# Changes to a minibinder against bleomycin resistance protein

The target was a bacterial bleomycin resistance protein.

Target sequence: MEKLIEAVIPVLMSRDVAASLAFYEKLGFVEVFRDQADSPRYAAVARDGLELQLQWQDPSHWDHVLDRPVYRFYVSDVERAYAEFLRTGAIPASGSGPWCRPGDTPWGTREFHVRDPDGNGLQFYRAV

Starting minibinder sequence: MMTLREVKKELVKIFKEHGKDMTWEELEEEMKKLLKENGIDSLEELKEAYNVIENIMYFLKEGR

All structures and binding outcomes described here were computed, not measured.

## Step 1: Leu43Phe

Leu43, in the binder's third helix, rested against the target's Trp107. With phenylalanine there, the design was predicted to bind about as tightly as before, and the starting design remained the reference, the best so far. Phe43 met the same tryptophan, and binder Lys8 gained a hydrogen bond to the backbone of target Leu66. Either hydrophobic side chain apparently served against the indole ring.

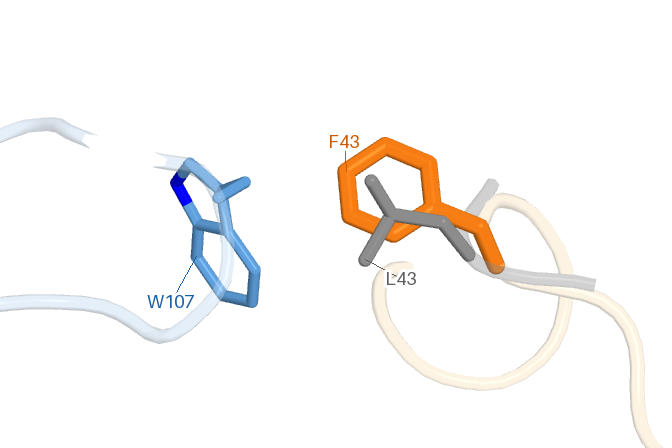
Leu43Phe beside target Trp107, with the old side chain in gray, the new one in orange and the target in blue. Throughout, dashed lines are the polar contacts of just the one model drawn; the text goes by what most predictions agree on, which may be fewer bonds.

## Step 2: Tyr58Phe

Tyr58, farther along helix 3, lay against target Arg115. Removing its hydroxyl was expected to enhance affinity, and Phe58 entered the reference. The ring kept Arg115 and also reached the target's Asp118 and Gly119, while binder Leu43 and Leu46 picked up target Pro106. A less polar ring may have settled better here, although binder Lys8 lost its salt bridge to target Asp67.

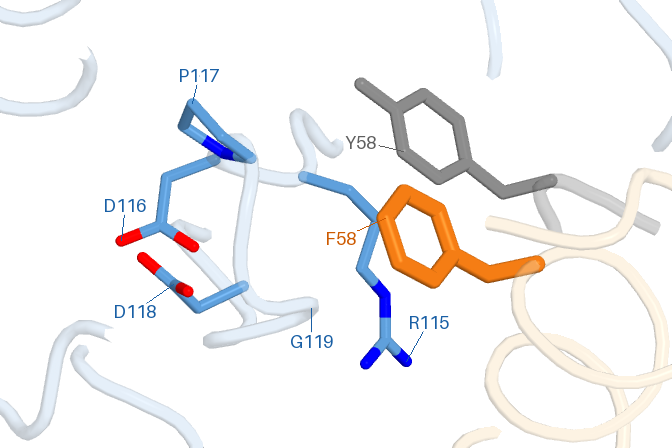
Tyr58Phe beside the target segment from Arg115 to Gly119.

## Step 3: Arg5Tyr, Glu54Arg and Phe58Tyr

Arg5, in helix 1, had paired with target Asp67 in the starting design. In helix 3, Glu54 hydrogen-bonded to target His113 and formed a salt bridge with Arg115, which binder Phe58 also touched. The triple variant was predicted to bind far more weakly and was dropped. It could not be placed reliably on the target, so its contacts were unknown. Charge reversal beside Arg115 was a plausible contributor.

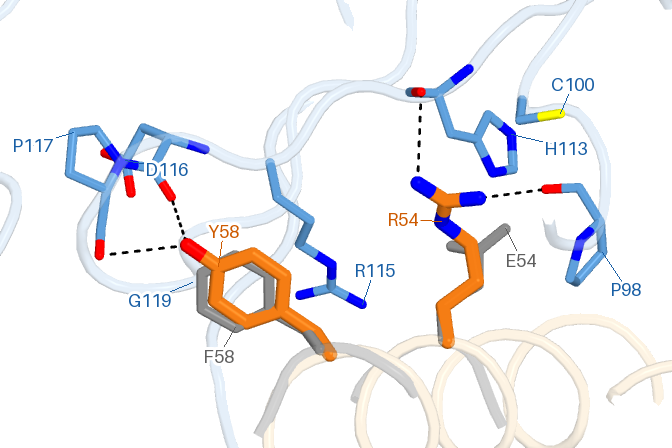
Glu54Arg and Phe58Tyr amid target residues including Pro98, His113 and Arg115.

## Step 4: Leu43Phe, Glu54Leu and Phe59Leu

Along helix 3, Leu43 touched target Pro106 and Trp107, Glu54 engaged target His113 and Arg115, and Phe59 covered target His64, Val65, Arg68 and Gly119. Together the changes were expected to reduce affinity greatly, and the reference stood. No dependable binding geometry emerged. Since Leu43Phe alone had been neutral earlier, suspicion fell on the lost carboxylate, the lost aromatic ring, or both.

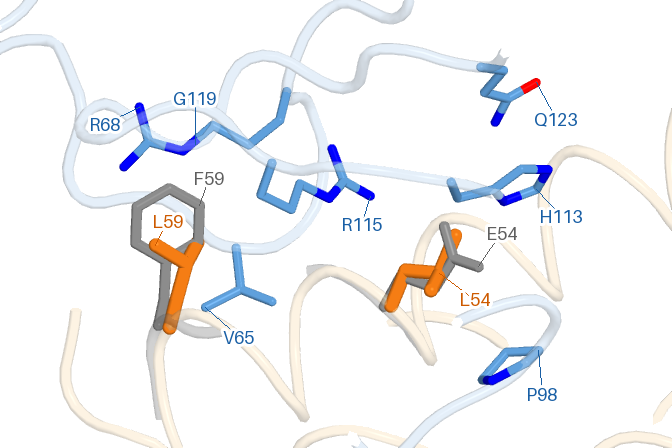
Phe59Leu and Glu54Leu with target residues including Val65, Arg68, His113 and Arg115.

## Step 5: Glu54Arg

Glu54, the partner of target His113 and Arg115, was now changed alone. The variant was predicted to bind more weakly, so glutamate stayed. Arg54 lay against the target's Pro98 and His113, but it lacked the hydrogen bond and put a positive charge near Arg115. Turning attraction into repulsion probably outweighed the added packing.

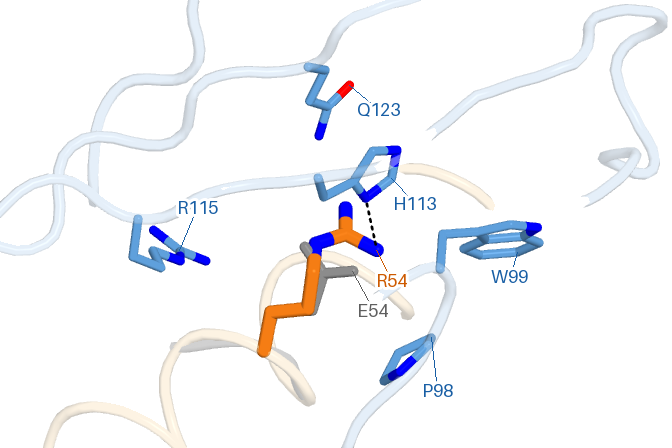
Glu54Arg among target Pro98, Trp99, His113, Arg115 and Gln123.

## Step 6: Ser42Asp, Leu43Ile and Phe58Tyr

Ser42, in the loop before helix 3, had no lasting target contact. Leu43 touched target Pro106 and Trp107, and Phe58 touched target Arg115, Asp118 and Gly119. The combination was expected to reduce affinity and was set aside.

Asp42 found no partner, and Ile43 kept only Trp107. Tyr58 hydrogen-bonded to the backbone of Arg115 but gave up Asp118 and Gly119. Thinner packing may have been the cost, consistent with step 2, though the changes were not separated.

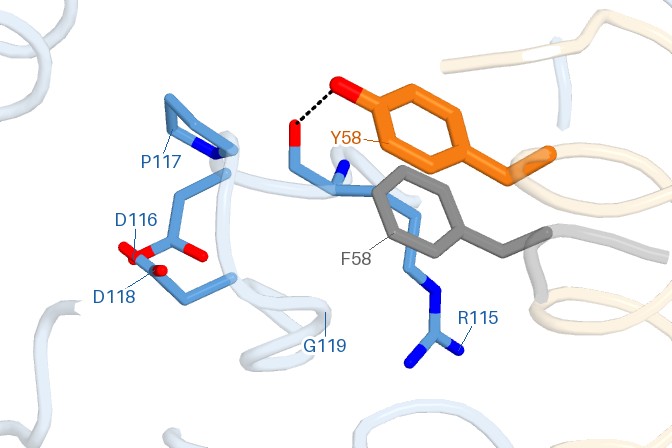
Phe58Tyr next to target residues Arg115 through Gly119.

## Step 7: Tyr50Arg

Tyr50, midway along helix 3, contacted two target tryptophans, Trp99 and Trp107. The arginine variant was predicted to bind more weakly and was not kept. Arg50 retained only Trp99, and binder Leu43 and Leu46 lost target Pro106. A broad aromatic ring seemed better suited to spanning the tryptophans than a flexible, charged chain.

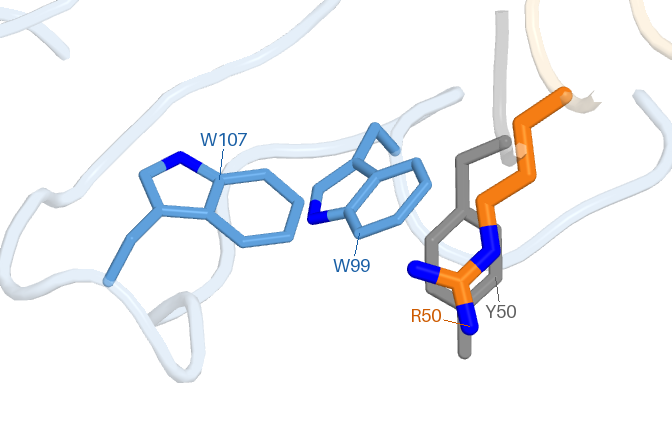
Tyr50Arg with target Trp99 and Trp107.

## Step 8: Asn55Asp

Asn55, in helix 3, hydrogen-bonded to target Arg115 and to the backbone of target Val65. With aspartate, the design was predicted to bind more tightly and became the reference.

Asp55 formed a salt bridge with Arg115, hydrogen-bonded to the backbone of target Asp67 and touched target Arg68. Binder Lys8 regained its bridge to Asp67, while binder Glu54 lost its own to Arg115. A negative charge on a side chain of nearly unchanged size probably suited this spot near two arginines.

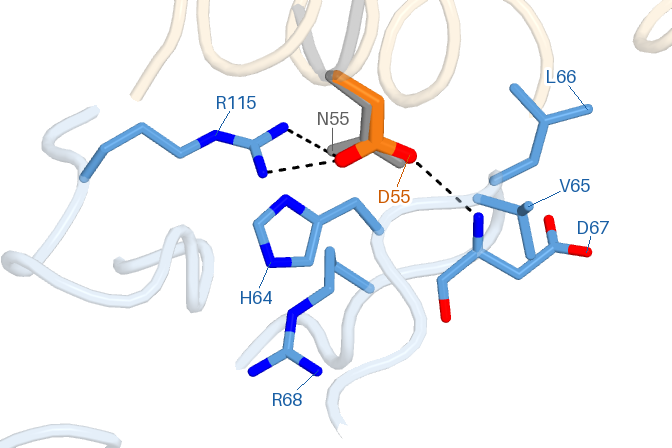
Asn55Asp beside target Arg115 and the loop from His64 to Arg68.

## Step 9: Arg5Tyr

In this reference, Arg5 of helix 1 had no consistent target partner. Changing it to tyrosine was expected to reduce affinity, so arginine remained. Tyr5 had no partner either, although binder Asp55 lost target Arg68 and binder Phe58 lost target Asp118. Direct contacts did not explain the result; a longer-range attraction to target Asp67 may have been lost.

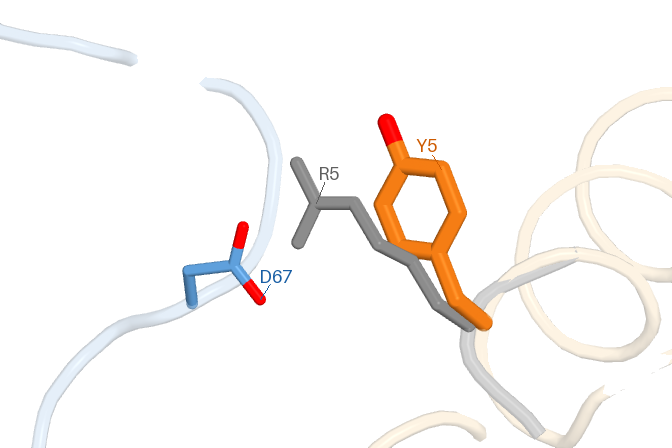
Arg5Tyr and target Asp67.

## Step 10: Lys8Pro

Lys8, also in helix 1, formed a salt bridge with target Asp67. The proline variant was predicted to bind more weakly and was discarded. Pro8 touched target Leu66 but could not supply the charge pair. Proline also lacks a backbone amide hydrogen, so it may have disturbed the helix.

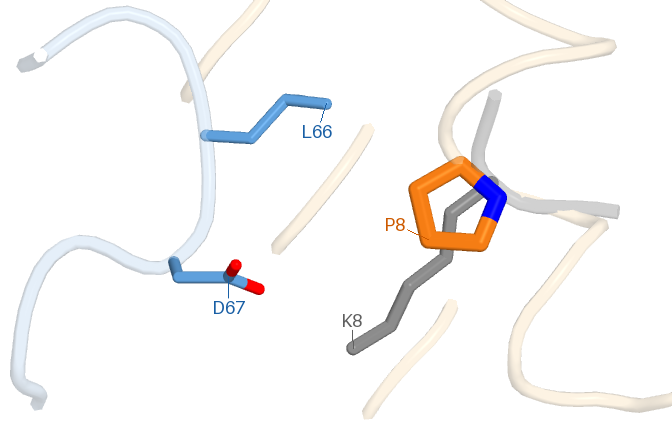
Lys8Pro beside target Leu66 and Asp67.

## Step 11: Lys8His

The same lysine, still paired with target Asp67, was changed to histidine. This was expected to reduce affinity sharply, and Lys8 stayed. His8 held no persistent contact, and binder Leu43 and Phe58 lost target Trp107 and Asp118, respectively. Shorter and mostly uncharged, histidine was probably a poor partner for aspartate, though why it fared so badly was uncertain.

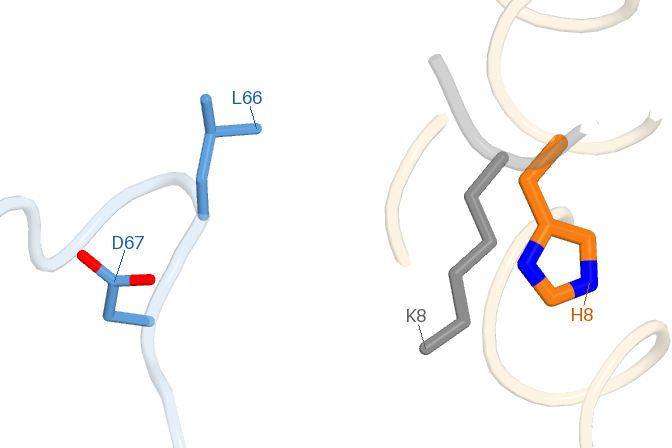
Lys8His near target Leu66 and Asp67.

## Step 12: Glu48Arg, Asn51Arg and Met57Val

In helix 3, Glu48 sat near the like charge of target Asp67, Asn51 hydrogen-bonded to target Gln123, and Met57 grazed target Ser96. The resulting design was predicted to bind more weakly, leaving the reference unchanged.

Arg48 formed no stable pair with Asp67, Arg51 exchanged the hydrogen bond for contact with target Val70, and Val57 still only brushed Ser96. The lost bond or the extra positive charge near an arginine-rich surface may have outweighed any relief of repulsion.

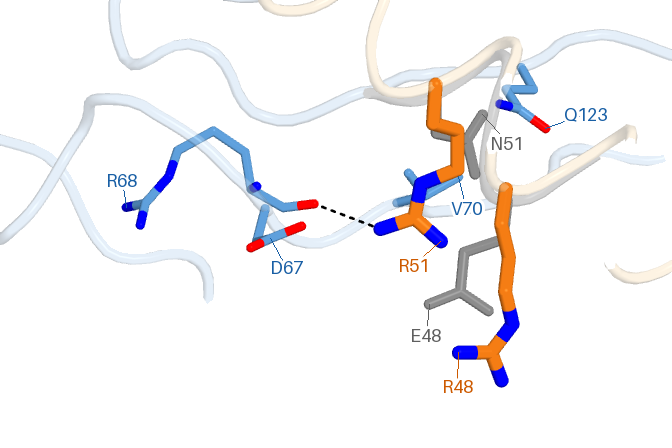
Asn51Arg and Glu48Arg with target Asp67, Arg68, Val70 and Gln123.

## Step 13: Glu54Asp

Glu54 still lay against target His113 and hydrogen-bonded to it. Shortening it by one methylene was expected to reduce affinity greatly, so the change was dropped. Asp54 only skimmed the target's His113 and Arg115, and the hydrogen bond was gone. With the charge preserved, inadequate reach was the likely cause.

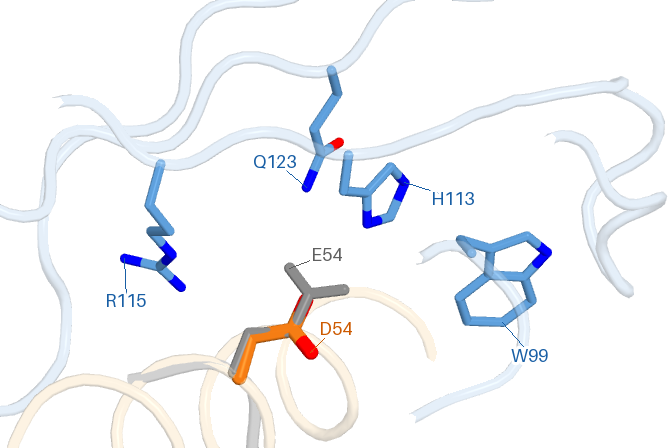
Glu54Asp among target Trp99, His113, Arg115 and Gln123.

## Step 14: Leu46Lys

Leu46, early in helix 3, leaned on target Pro106. With lysine there, the binder was predicted to bind more weakly, and leucine was retained. Lys46 made no lasting contact, and neighboring Leu43 lost target Trp107. A charged group probably fitted poorly against this nonpolar patch.

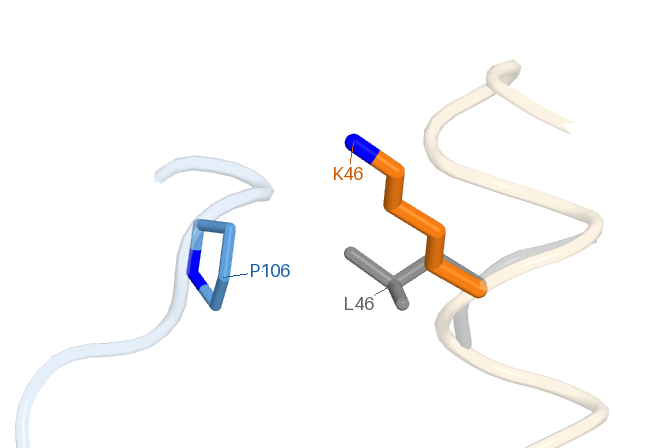
Leu46Lys beside target Pro106.

## Step 15: Lys9Phe

Lys9, in helix 1, made only glancing contact with target Leu66. Phenylalanine was expected to reduce affinity and was not adopted. The ring did not settle against Leu66 or any other target residue. So small a difference in contacts left the outcome largely unexplained.

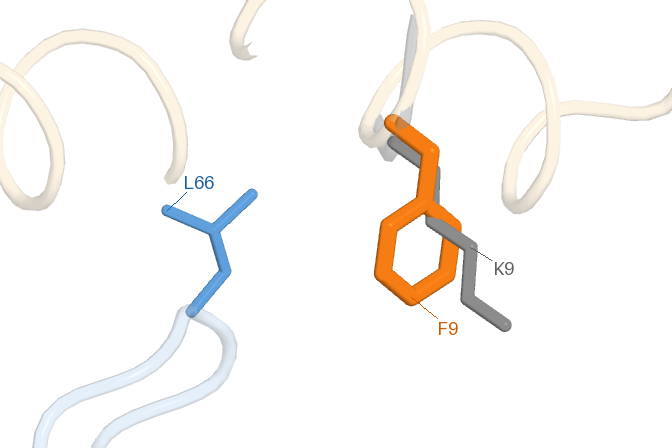
Lys9Phe and target Leu66.

## Step 16: Val52Thr, Met57Leu and Phe58Trp

In helix 3, Val52 grazed target Leu66, Met57 grazed target Ser96, and Phe58 covered target Arg115, Asp118 and Gly119. This variant was predicted to bind more tightly, and all three changes passed into the reference.

Trp58 spread over the target's Arg115, Asp116, Pro117 and Gly119. Thr52 still only brushed Leu66, and Leu57 lightly met target Gly97 and Pro98. Elsewhere, binder Tyr50 and Ile53 gained Pro98, and binder Lys8 gained Leu66. The larger ring offered a plausible explanation, but no variant tested it alone.

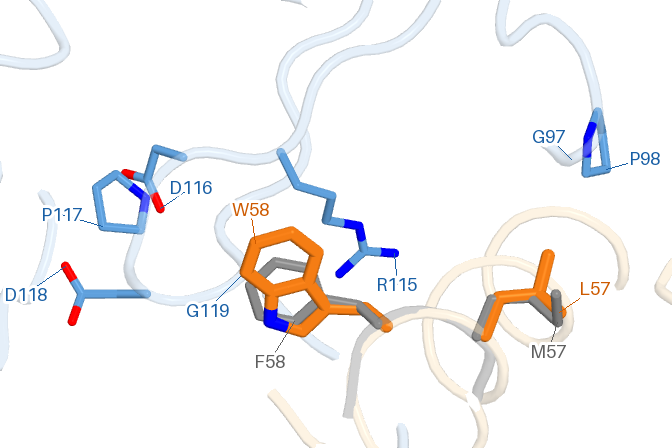
Phe58Trp and Met57Leu with target Gly97, Pro98 and Arg115 through Gly119.

## Step 17: Lys8Arg

Lys8 now lay along target Leu66 as well as pairing with Asp67. Arginine was expected to reduce affinity, so lysine was kept. Arg8 preserved the salt bridge but lost the Leu66 contact. Positive charge alone seemed insufficient, and lysine's shape may have fitted this loop better.

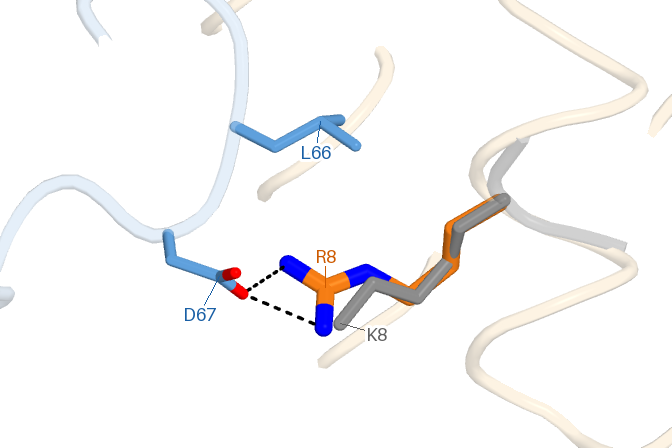
Lys8Arg next to target Leu66 and Asp67.

## Step 18: Glu54Gln, Ile56Met and Leu60Phe

Glu54 touched target Pro98 and hydrogen-bonded to target His113. Later in helix 3, Ile56 skimmed target Val65 and Leu60 rested on it. The combined variant was predicted to bind far more weakly and was rejected.

Gln54 kept the glutamate's contacts and added a hydrogen bond to the Pro98 backbone. Met56 brushed target Leu66, and Phe60 stayed on Val65. Binder Lys8 and Trp24 lost their packing with target Leu66 and Ser96, respectively. These shifts hardly explained so large a drop; the missing negative charge near target Arg115 or the two reshaped hydrophobic side chains could have contributed.

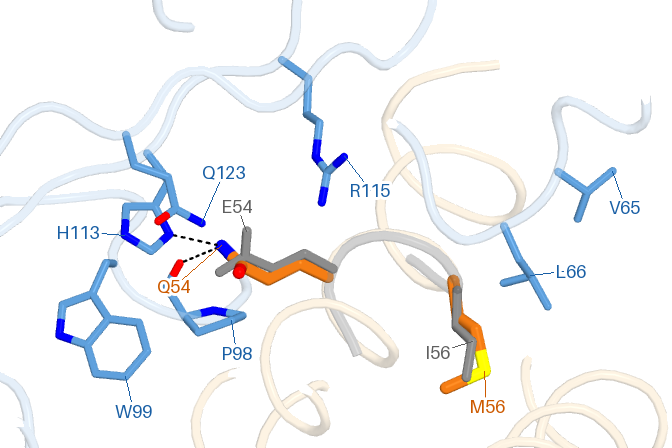
Glu54Gln and Ile56Met amid target residues including Val65, Leu66, Pro98, His113 and Arg115.

## Step 19: Glu62Gln

Glu62, near the end of helix 3, had no regular contact with the target. Neutralizing it was expected to reduce affinity, and the reference held. Gln62 likewise had no partner, while binder Tyr50, Ile53 and Glu54 all lost target Pro98. An indirect effect through overall charge or helix position was possible, but no local contact accounted for it.

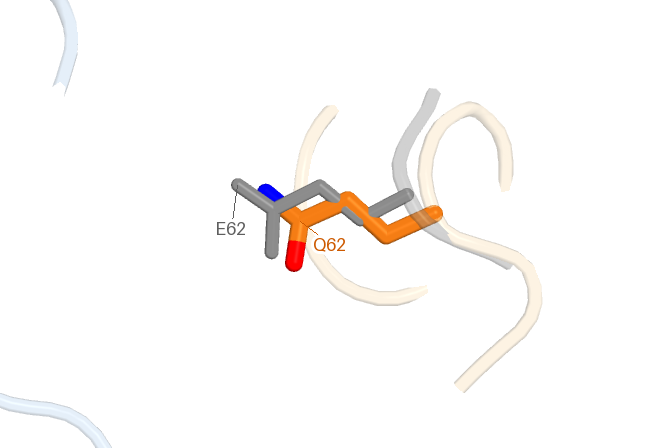
Glu62Gln, with no target residue close enough to be drawn.

## The final design

The best design overall came from step 16 and carried Val52Thr, Asn55Asp, Met57Leu and Tyr58Trp relative to the start. It was predicted to bind far more tightly than the starting design, with a confidently modelled interface.

Final sequence: MMTLREVKKELVKIFKEHGKDMTWEELEEEMKKLLKENGIDSLEELKEAYNTIEDILWFLKEGR

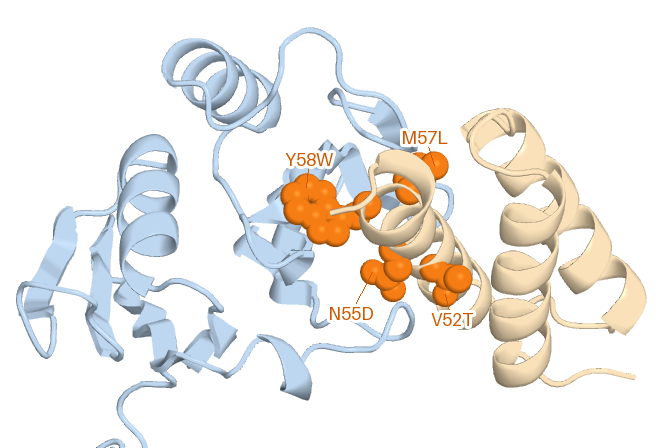
The final complex, with the target in pale blue, the binder in pale orange and side chains that differ from the start as orange spheres.

## What this target wanted from a binder

The predictions favored an interface carried mainly by helix 3, with two acidic residues at its center. Aspartate at binder position 55 paired with target Arg115, and glutamate at 54 had the length to reach target His113.

Around these, they favored aromatic and nonpolar side chains. At position 58, over the target's Arg115 to Gly119 segment, phenylalanine surpassed tyrosine, and tryptophan belonged to the best combination. Tyr50 spanned target Trp99 and Trp107, Leu46 covered target Pro106, and position 43 accepted leucine or phenylalanine. Phe59 against target Val65 and Arg68, Asn51 against target Gln123, and Trp24 against target Ser96 to Pro98 also formed part of the interface, though none was changed alone. In helix 1, lysine was the preferred residue at position 8, facing target Leu66 and Asp67.

The predictions argued against shortening Glu54 or reversing its charge, putting positive residues at 46 or 50, and replacing Lys8, even with arginine. They also favored keeping Arg5, Lys9 and Glu62, where changes lowered expected affinity despite little direct contact at the time.